Mutating a minibinder against a Bacillota histidine kinase

The target is a histidine kinase from Bacillota, or possibly one domain of it: MARILIAEDEEVLRMLMVDTLEDEGHELDEAADGEEAINSIMENDYDLILLDHMMPLYTGLEVIEKIRKSPDKGMVKIMMVSAKSQQADKDLVLKSGADYFIAKPYSPAELVQRIEDILNEEN

The starting minibinder is: MSERERIEAEIRKYEIQVIFLNASIADYERRMREAPTRMTERKLMRSLGARGMVKFLIKVLKALL

Here is the predicted structure of the unmutated complex.
Amino acid sequence: MARILIAEDEEVLRMLMVDTLEDEGHELDEAADGEEAINSIMENDYDLILLDHMMPLYTGLEVIEKIRKSPDKGMVKIMMVSAKSQQADKDLVLKSGADYFIAKPYSPAELVQRIEDILNEEN
Amino acid sequence: MSERERIEAEIRKYEIQVIFLNASIADYERRMREAPTRMTERKLMRSLGARGMVKFLIKVLKALL
């Protein structure tokens, strides 16, 4: 069991992530934009952040930049959720500061497996 | 960005949502065949309703083009 923040501005996609991961026994929090995501991360201890690249107010990259500067939250695990074309961009991958990536669209099984793999890794 | 371009972008956004909904619905339908639970049934019905709504929105937007 892990505590996971889901930061996704599209309500349908956020609902599907929650519904998919809920059955795995994780504690789930939601953020609808980058500002909510930053606030939640700074105020709570999460095992993993699922962070959409394209959100209003702060992009996923801007959220990561802000979090990585934090003295006590800067090491939180972040998986970026992005379109396949954006993941193929080497400059975006190198600059992101994210620890992991998953491409849209993904299946429920792919999401569950990717998160399980991440959570079972040793830091 | 022109009004037509904004409508087309919104359609693409919803079409992606339908792809996600189809994948979740297929997974929930499989789980209902294998081991039905009220939780899975609720998630399936919610996803079916959301897909219907999103498909309707796509139809409306396409009519504006």
């Amino acid at each position: 069991m892990a505590r996971i923040l889901i930061a996704e501005d599209e309500e349908v996609l956020r609902m599907l992530m929650v519904d998919t991961l809920e059955d795995e026994g994780h504690e789930l929090d939601e953020a609808a934009d980058g500002e909510e995501a930053i606030n939640s991360i700074m105020e709570n201890d999460y095992d993993l952040i699922l962070l959409d690249h394209m959100m209003p107010l702060y992009t996923g990259l801007e959220v990561i930049e802000k979090i990585r500067k934090s003295p006590d939250k800067g090491m939180v695990k972040i998986m970026m959720v992005s379109a396949k074309s954006q993941q193929a961009d080497k400059d975006l991958v190198l600059k992101s500061g994210a620890d992991y990536f998953i491409a849209k669209p993904y299946s429920p099984a792919e999401l569950v497996q990717r998160i399980e793999d991440i959570l079972n890794e040793e830091n | 960005m022109s009004e037509r371009e904004r409508i087309e972008a919104e359609i693409r956004k919803y079409e992606i949502q339908v792809i996600f909904l189809n994948a979740s619905i297929a997974d929930y339908e499989r789980r209902m065949r294998e081991a039905p639970t009220r939780m899975t049934e609720r998630k399936l019905m919610r996803s079916l309703g959301a897909r219907g709504m999103v498909k309707f929105l796509i139809k409306v937007l396409k009519a504006l083009l």

Every structure and every effect on binding described here comes from a computer prediction of the interface, not from a measurement.

1. What does R31F do to the starting binder? It ranks lower, and the mutation is dropped. R31, on the binder's first helix, forms a salt bridge with target D23. Phenylalanine has no charge to offer that carboxylate, which may explain the loss, although the variant cannot be placed reliably on the target.

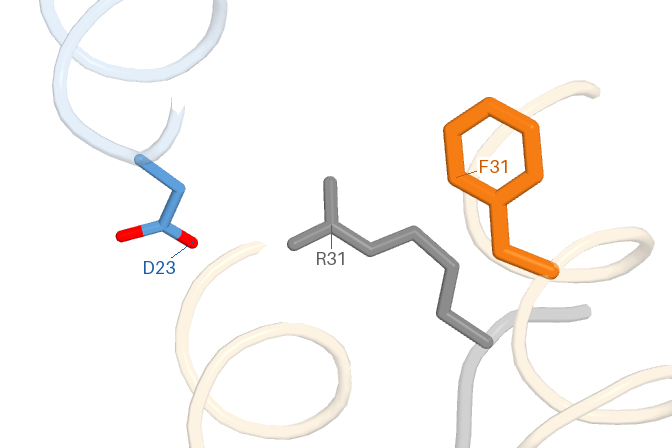
R31F is shown beside target D23, with the old side chain in gray, the new one in orange and the target residue in blue. In every panel, a dashed line is a polar contact in that particular model; some don't hold up in repeat predictions, and the text doesn't count them.

2. How does the binder fare with Y28Q and S47D together? The pair is expected to hurt badly. Y28 on the first helix only grazes target D19 and T20, as S47 on the second does target M15 and L16. The variant's position is uncertain, and such light contacts explain little. An aspartate may be unwelcome near those hydrophobic residues, but either mutation could be responsible.

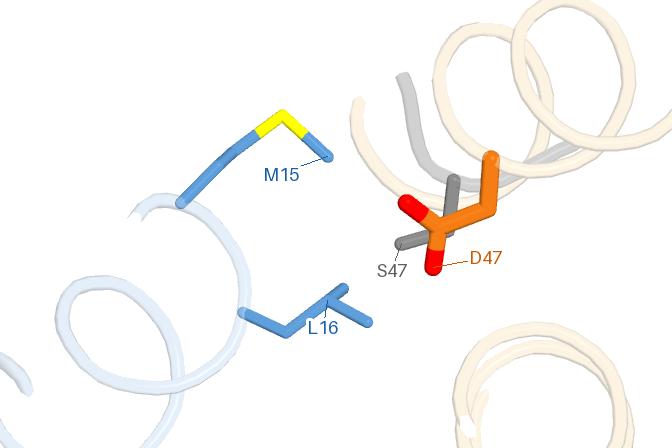
S47D is shown with target M15 and L16.

3. What follows from K13R and Y28V, both on the first helix? Predicted affinity is lower. Binder K13 rests against target E10, and arginine turns that contact into a salt bridge, while V28 loses the tyrosine's faint contact with target D19 and T20. Position 28 may matter more than it appears to, or arginine may carry a cost of its own. A new salt bridge does not guarantee a better design.

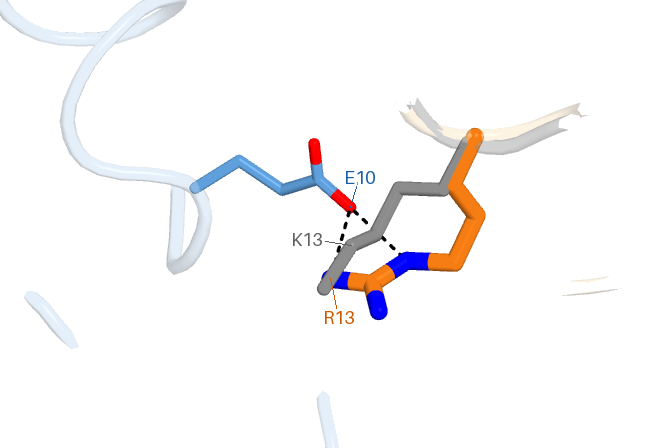
K13R is shown next to target E10.

4. Do L21E and A23T help or hurt? They are predicted to destabilize the complex severely, and no dependable binding arrangement emerges. In the starting binder's first helix, L21 lies against target V12 and L16, while A23 brushes target S107 and P108. Pressing a carboxylate against hydrophobic side chains is a likely cost, since it gives up water without gaining a partner. The bulkier threonine may add to the problem.

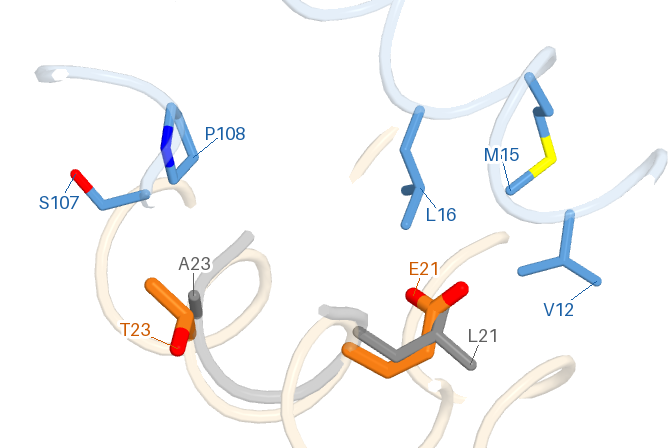
L21E and A23T are overlaid on the earlier design's pose, with target V12, M15, L16, S107 and P108.

5. What is the effect of S24A alone? The design ranks about the same, so serine stays. Both side chains at this first-helix position make only glancing contact with target L16 and P108. Alanine is essentially serine without the hydroxyl, so that group appears to contribute little.

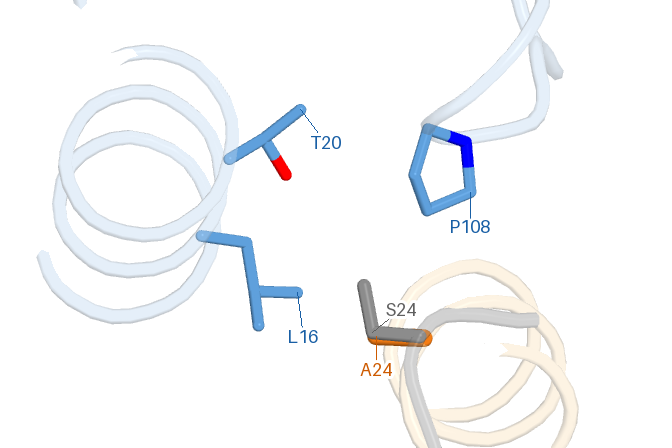
S24A is shown among target L16, T20 and P108.

6. Where does a binder carrying Q17R and R46F rank? It ranks far lower. Q17, on the first helix, hydrogen-bonds to target E10 and lies against V12 and L13. Binder R46, on the second, leans on target M15 and forms a salt bridge with D19. Phenylalanine cannot replace that charge pairing, and arginine may fit poorly in the glutamine's place. With the new contacts uncertain, the two effects cannot be separated.

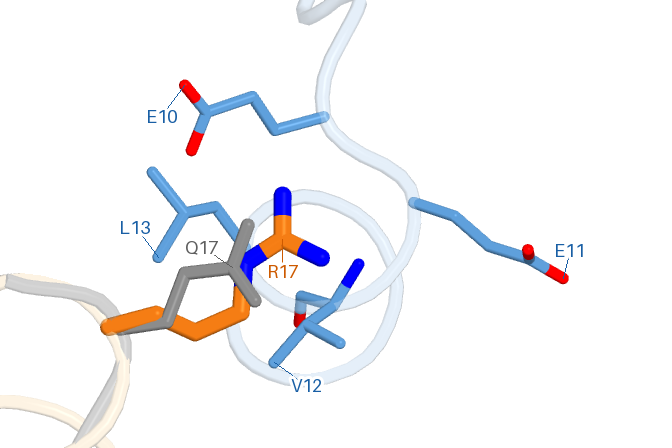
Q17R is overlaid on the earlier design's pose, with target E10, E11, V12 and L13.

7. What happens when Q17M is paired with K43L? Predicted affinity is much lower. K43, on the binder's second helix, forms salt bridges with target E22 and D23, and it both touches target D19 and hydrogen-bonds to its backbone. Leucine can make none of those polar interactions, and methionine is a poor substitute in the hydrogen bond to target E10. Lost polar pairing is a plausible cause, though the modelled complex is too uncertain to confirm it.

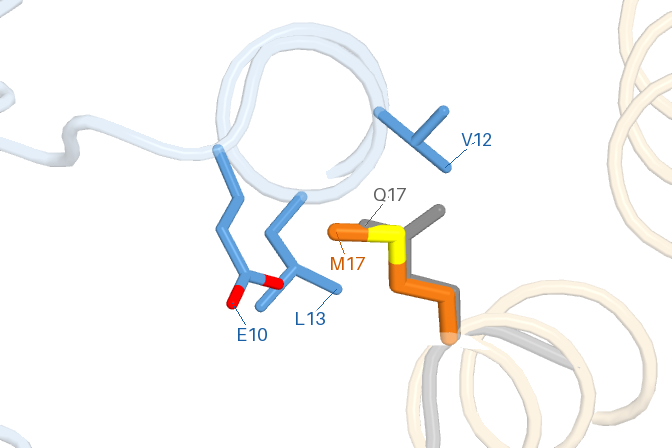
Q17M is overlaid on the earlier design's pose, with target E10, V12 and L13.

8. How does the binder respond to S24Q? This single mutation is expected to hurt greatly, and it leaves the binder without a well-defined position. Serine only skims target L16 and P108, and alanine serves about equally well, so the likely trouble is glutamine's size. A residue that makes little contact may still sit where there is little room.

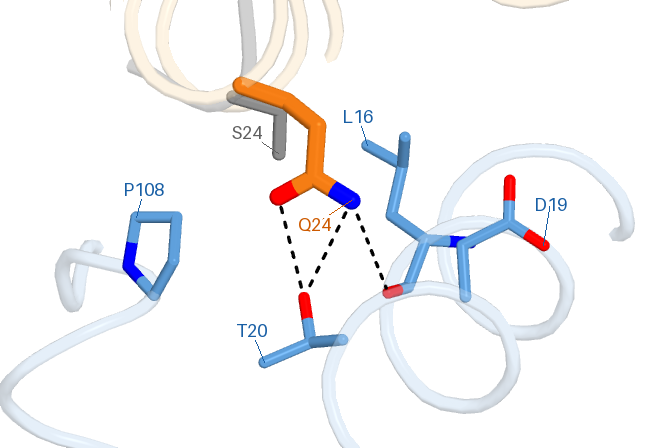
S24Q is shown with target L16, D19, T20 and P108.

9. What comes of F20E on the first helix with R42H on the second? The variant ranks lower. Binder F20 nestles among target L13, K104, P105 and Y106, whereas glutamate keeps only P105. Binder Q17 also loses target V12. New contacts from binder K13, I16 and A23, to target E10, P105 and S107 respectively, apparently do not compensate. Neither residue at position 42 touches the target consistently, so lost hydrophobic packing at 20 is the likelier cause.

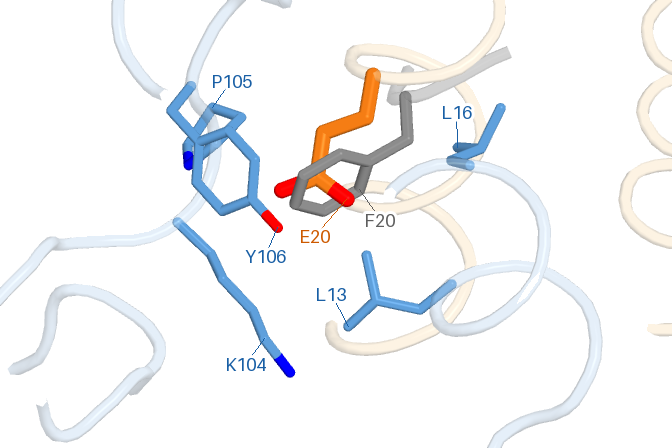
F20E is shown with target L13, L16, K104, P105 and Y106.

10. How do Q17Y and I19V, both on the first helix, affect the complex? Predicted affinity is essentially unchanged, and neither is kept. Y17 touches target E10 and L13 but lacks glutamine's hydrogen bond and its contact with target V12, while V19 no longer reaches target P105. Binder F20 trades target L13, K104 and P105 for L16. Meanwhile, binder K13 gains a salt bridge to target E10, and binder I16 meets target P105. The gains and losses may roughly cancel.

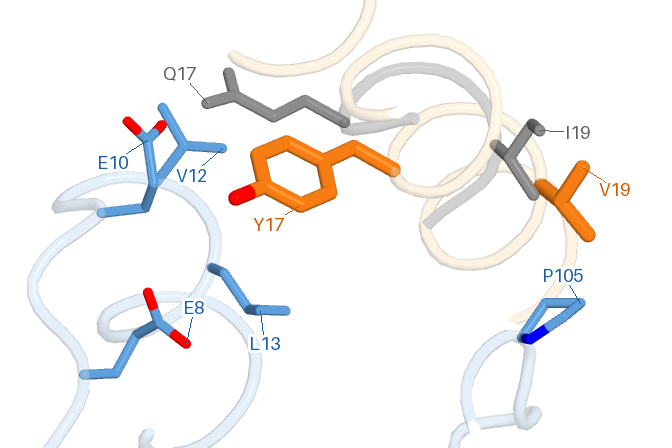
Q17Y and I19V are shown with target E8, E10, V12, L13 and P105.

11. What does R31Y do? It is predicted to destabilize the complex. The arginine's salt bridge to target D23 disappears, and tyrosine finds no lasting contact in its place, although binder K43 gains packing against target E22. Together with R31F, this suggests that position 31 is better served by a positive charge than by an aromatic ring, even one bearing a hydroxyl.

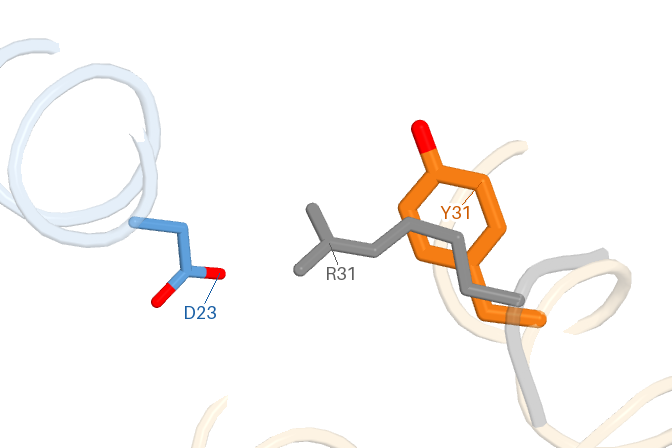
R31Y is shown beside target D23.

12. How does the combination of F20I and R46Y compare with the best design so far? It ranks lower, with no trustworthy model of its contacts. Isoleucine remains hydrophobic but presents a different shape to the target patch around L13, P105 and Y106. Tyrosine might still cover target M15, but it cannot form arginine's salt bridge with target D19. Either change could account for the drop.

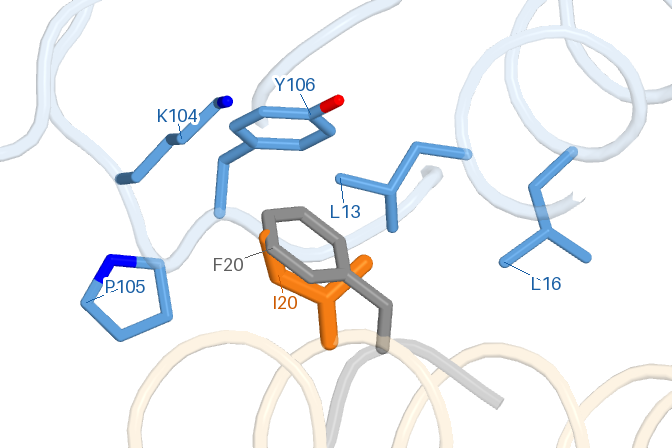
F20I is shown with target L13, L16, K104, P105 and Y106.

13. What is expected of D27E with R46V? The pair is expected to hurt a great deal. Binder D27, on the first helix, sits against target P108, and glutamate keeps its charge while adding length. Valine at 46 is the more drastic change, removing the charge that pairs with target D19 and much of the chain that lies along target M15. That makes it the stronger suspect, though it is not tested alone and the variant's placement is unresolved.

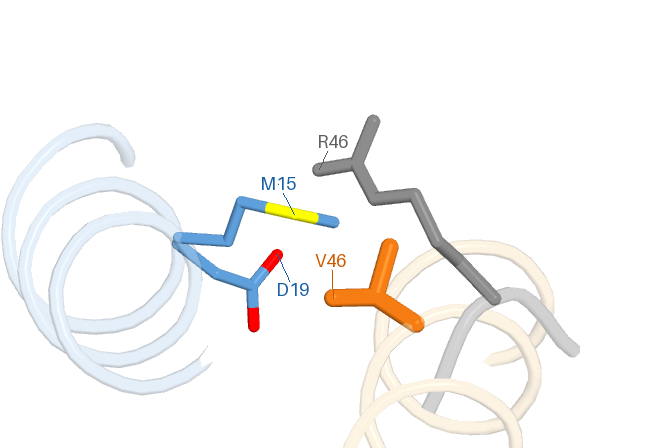
R46V is shown with target M15 and D19.

14. Where do F20Y and K43H leave the design? Its predicted affinity is lower. Y20 retains target L13, P105 and Y106 but loses K104. Binder H43 touches target D19 and E22, with hydrogen bonds to E22 and D23 replacing lysine's salt bridges. Elsewhere, binder I19 leaves target P105, binder R31 gains a salt bridge to target E24, and binder M39 meets target E22 and D23. A mostly neutral histidine may suit this acidic patch less well, though tyrosine could share the blame.

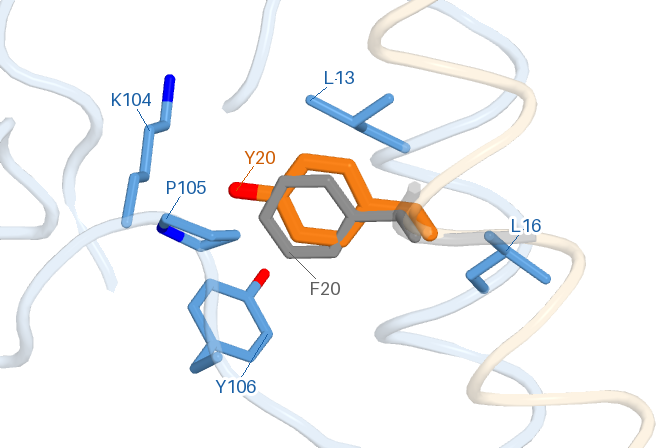
F20Y is shown with target L13, L16, K104, P105 and Y106.

15. What happens with F20V and S47Q? The variant ranks far higher and becomes the best design so far, carrying both mutations forward. V20 keeps target L13, P105 and Y106 and exchanges K104 for L16. Where serine hardly reached the target, Q47 lies against target L16 and hydrogen-bonds to D19. Binder K13 gains a salt bridge to target E10, binder A23 meets target S107, and binder Y28 hydrogen-bonds to the backbone of target D19, though binder Q17 loses target V12. The smaller valine may let the helices settle closer while glutamine spans a gap, but neither can be credited alone.

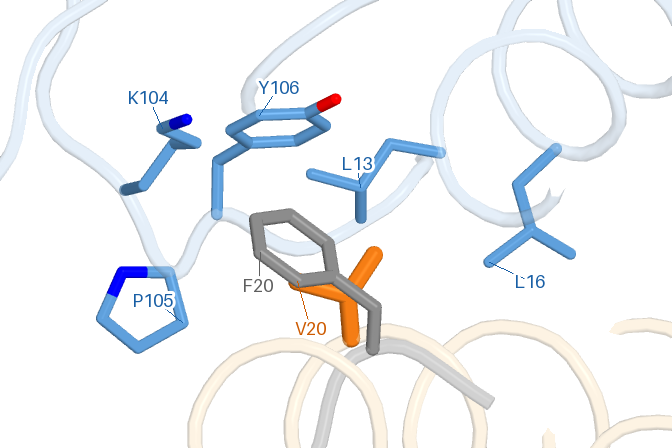
F20V is shown with target L13, L16, K104, P105 and Y106.

16. On this new background, what is the effect of R31K? It is predicted to stabilize the complex, and it joins the best design so far. Lysine preserves the salt bridge to target D23 that the aromatic replacements could not make, and A50 on the binder's second helix now meets target V12. The slimmer charged group may allow a better fit, although the contacts at position 31 do not themselves explain the gain.

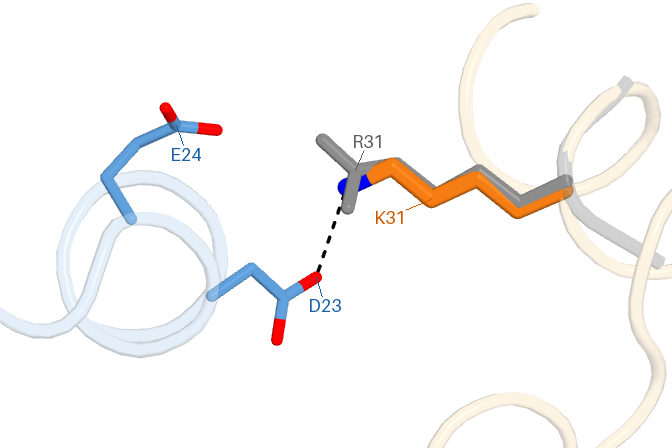
R31K is shown with target D23 and E24.

17. How does the design fare with Y28H and R46I? It ranks far lower, and both are discarded. In the best design so far, Y28 rests on target D19 and hydrogen-bonds to its backbone and to target D23, whereas histidine makes no persistent contact. I46 still touches target M15 but has no salt bridge to D19, and binder A50 loses target V12. Both mutations strip partners from target D19, which probably contributes to the size of the loss.

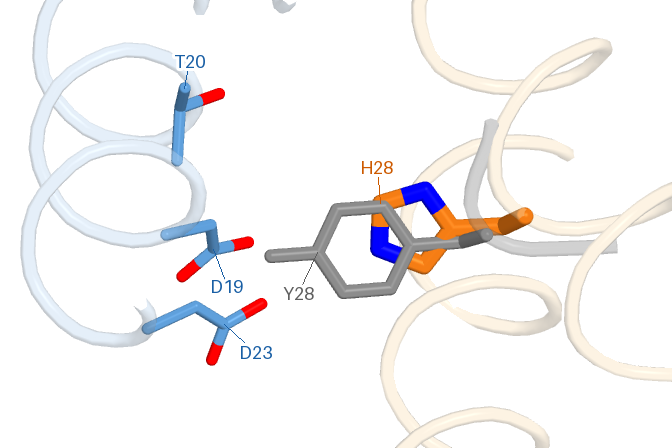
Y28H is shown with target D19, T20 and D23.

The best design overall comes from trial 16. It carries F20V, R31K and S47Q, ranks far higher than the start and has a confidently predicted interface. Its sequence is: MSERERIEAEIRKYEIQVIVLNASIADYERKMREAPTRMTERKLMRQLGARGMVKFLIKVLKALL

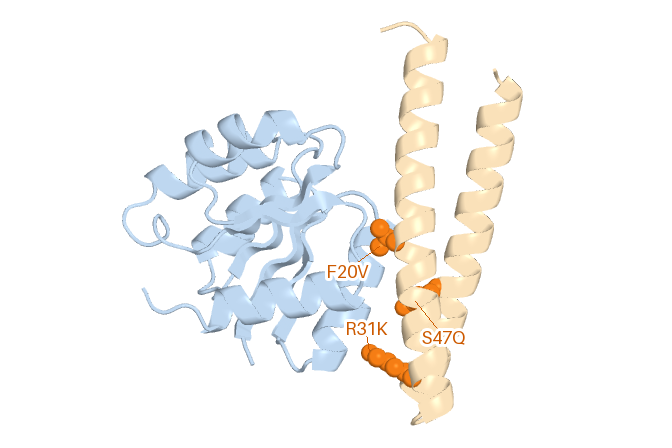
The final complex is shown with the target in pale blue, the binder in pale orange and the side chains changed by F20V, R31K and S47Q as orange spheres.

The predictions favor a binder that covers the target's hydrophobic surface with nonpolar side chains. Binder V20 and L21 together cover target V12, L13, L16, P105 and Y106. Around them, binder I16, I19, A23 and D27 line the target stretch from K104 to P108, and binder A50 touches target V12. Compact valine is favored at 20, at least in company with Q47, and position 24 does best with a small residue such as serine or alanine.

Opposite the target's acidic residues, the predictions favor positive charges and hydrogen-bond donors with enough reach. Binder K31 pairs with target D23, binder K43 with target E22 and D23, and binder R46 with target D19, which also accepts hydrogen bonds from binder Y28 and Q47. Binder K13 and Q17 engage target E10, though tyrosine at 17 is tolerated alongside I19V.

The changes to avoid are aromatic rings at 31, a residue as long as glutamine at 24, acidic residues at 20, 21 or 47, replacement of Y28, and loss of the positive charge at 43 or 46. Only the lessons at 24 and 31 rest on single mutations. The others are inferred from pairs and are less certain.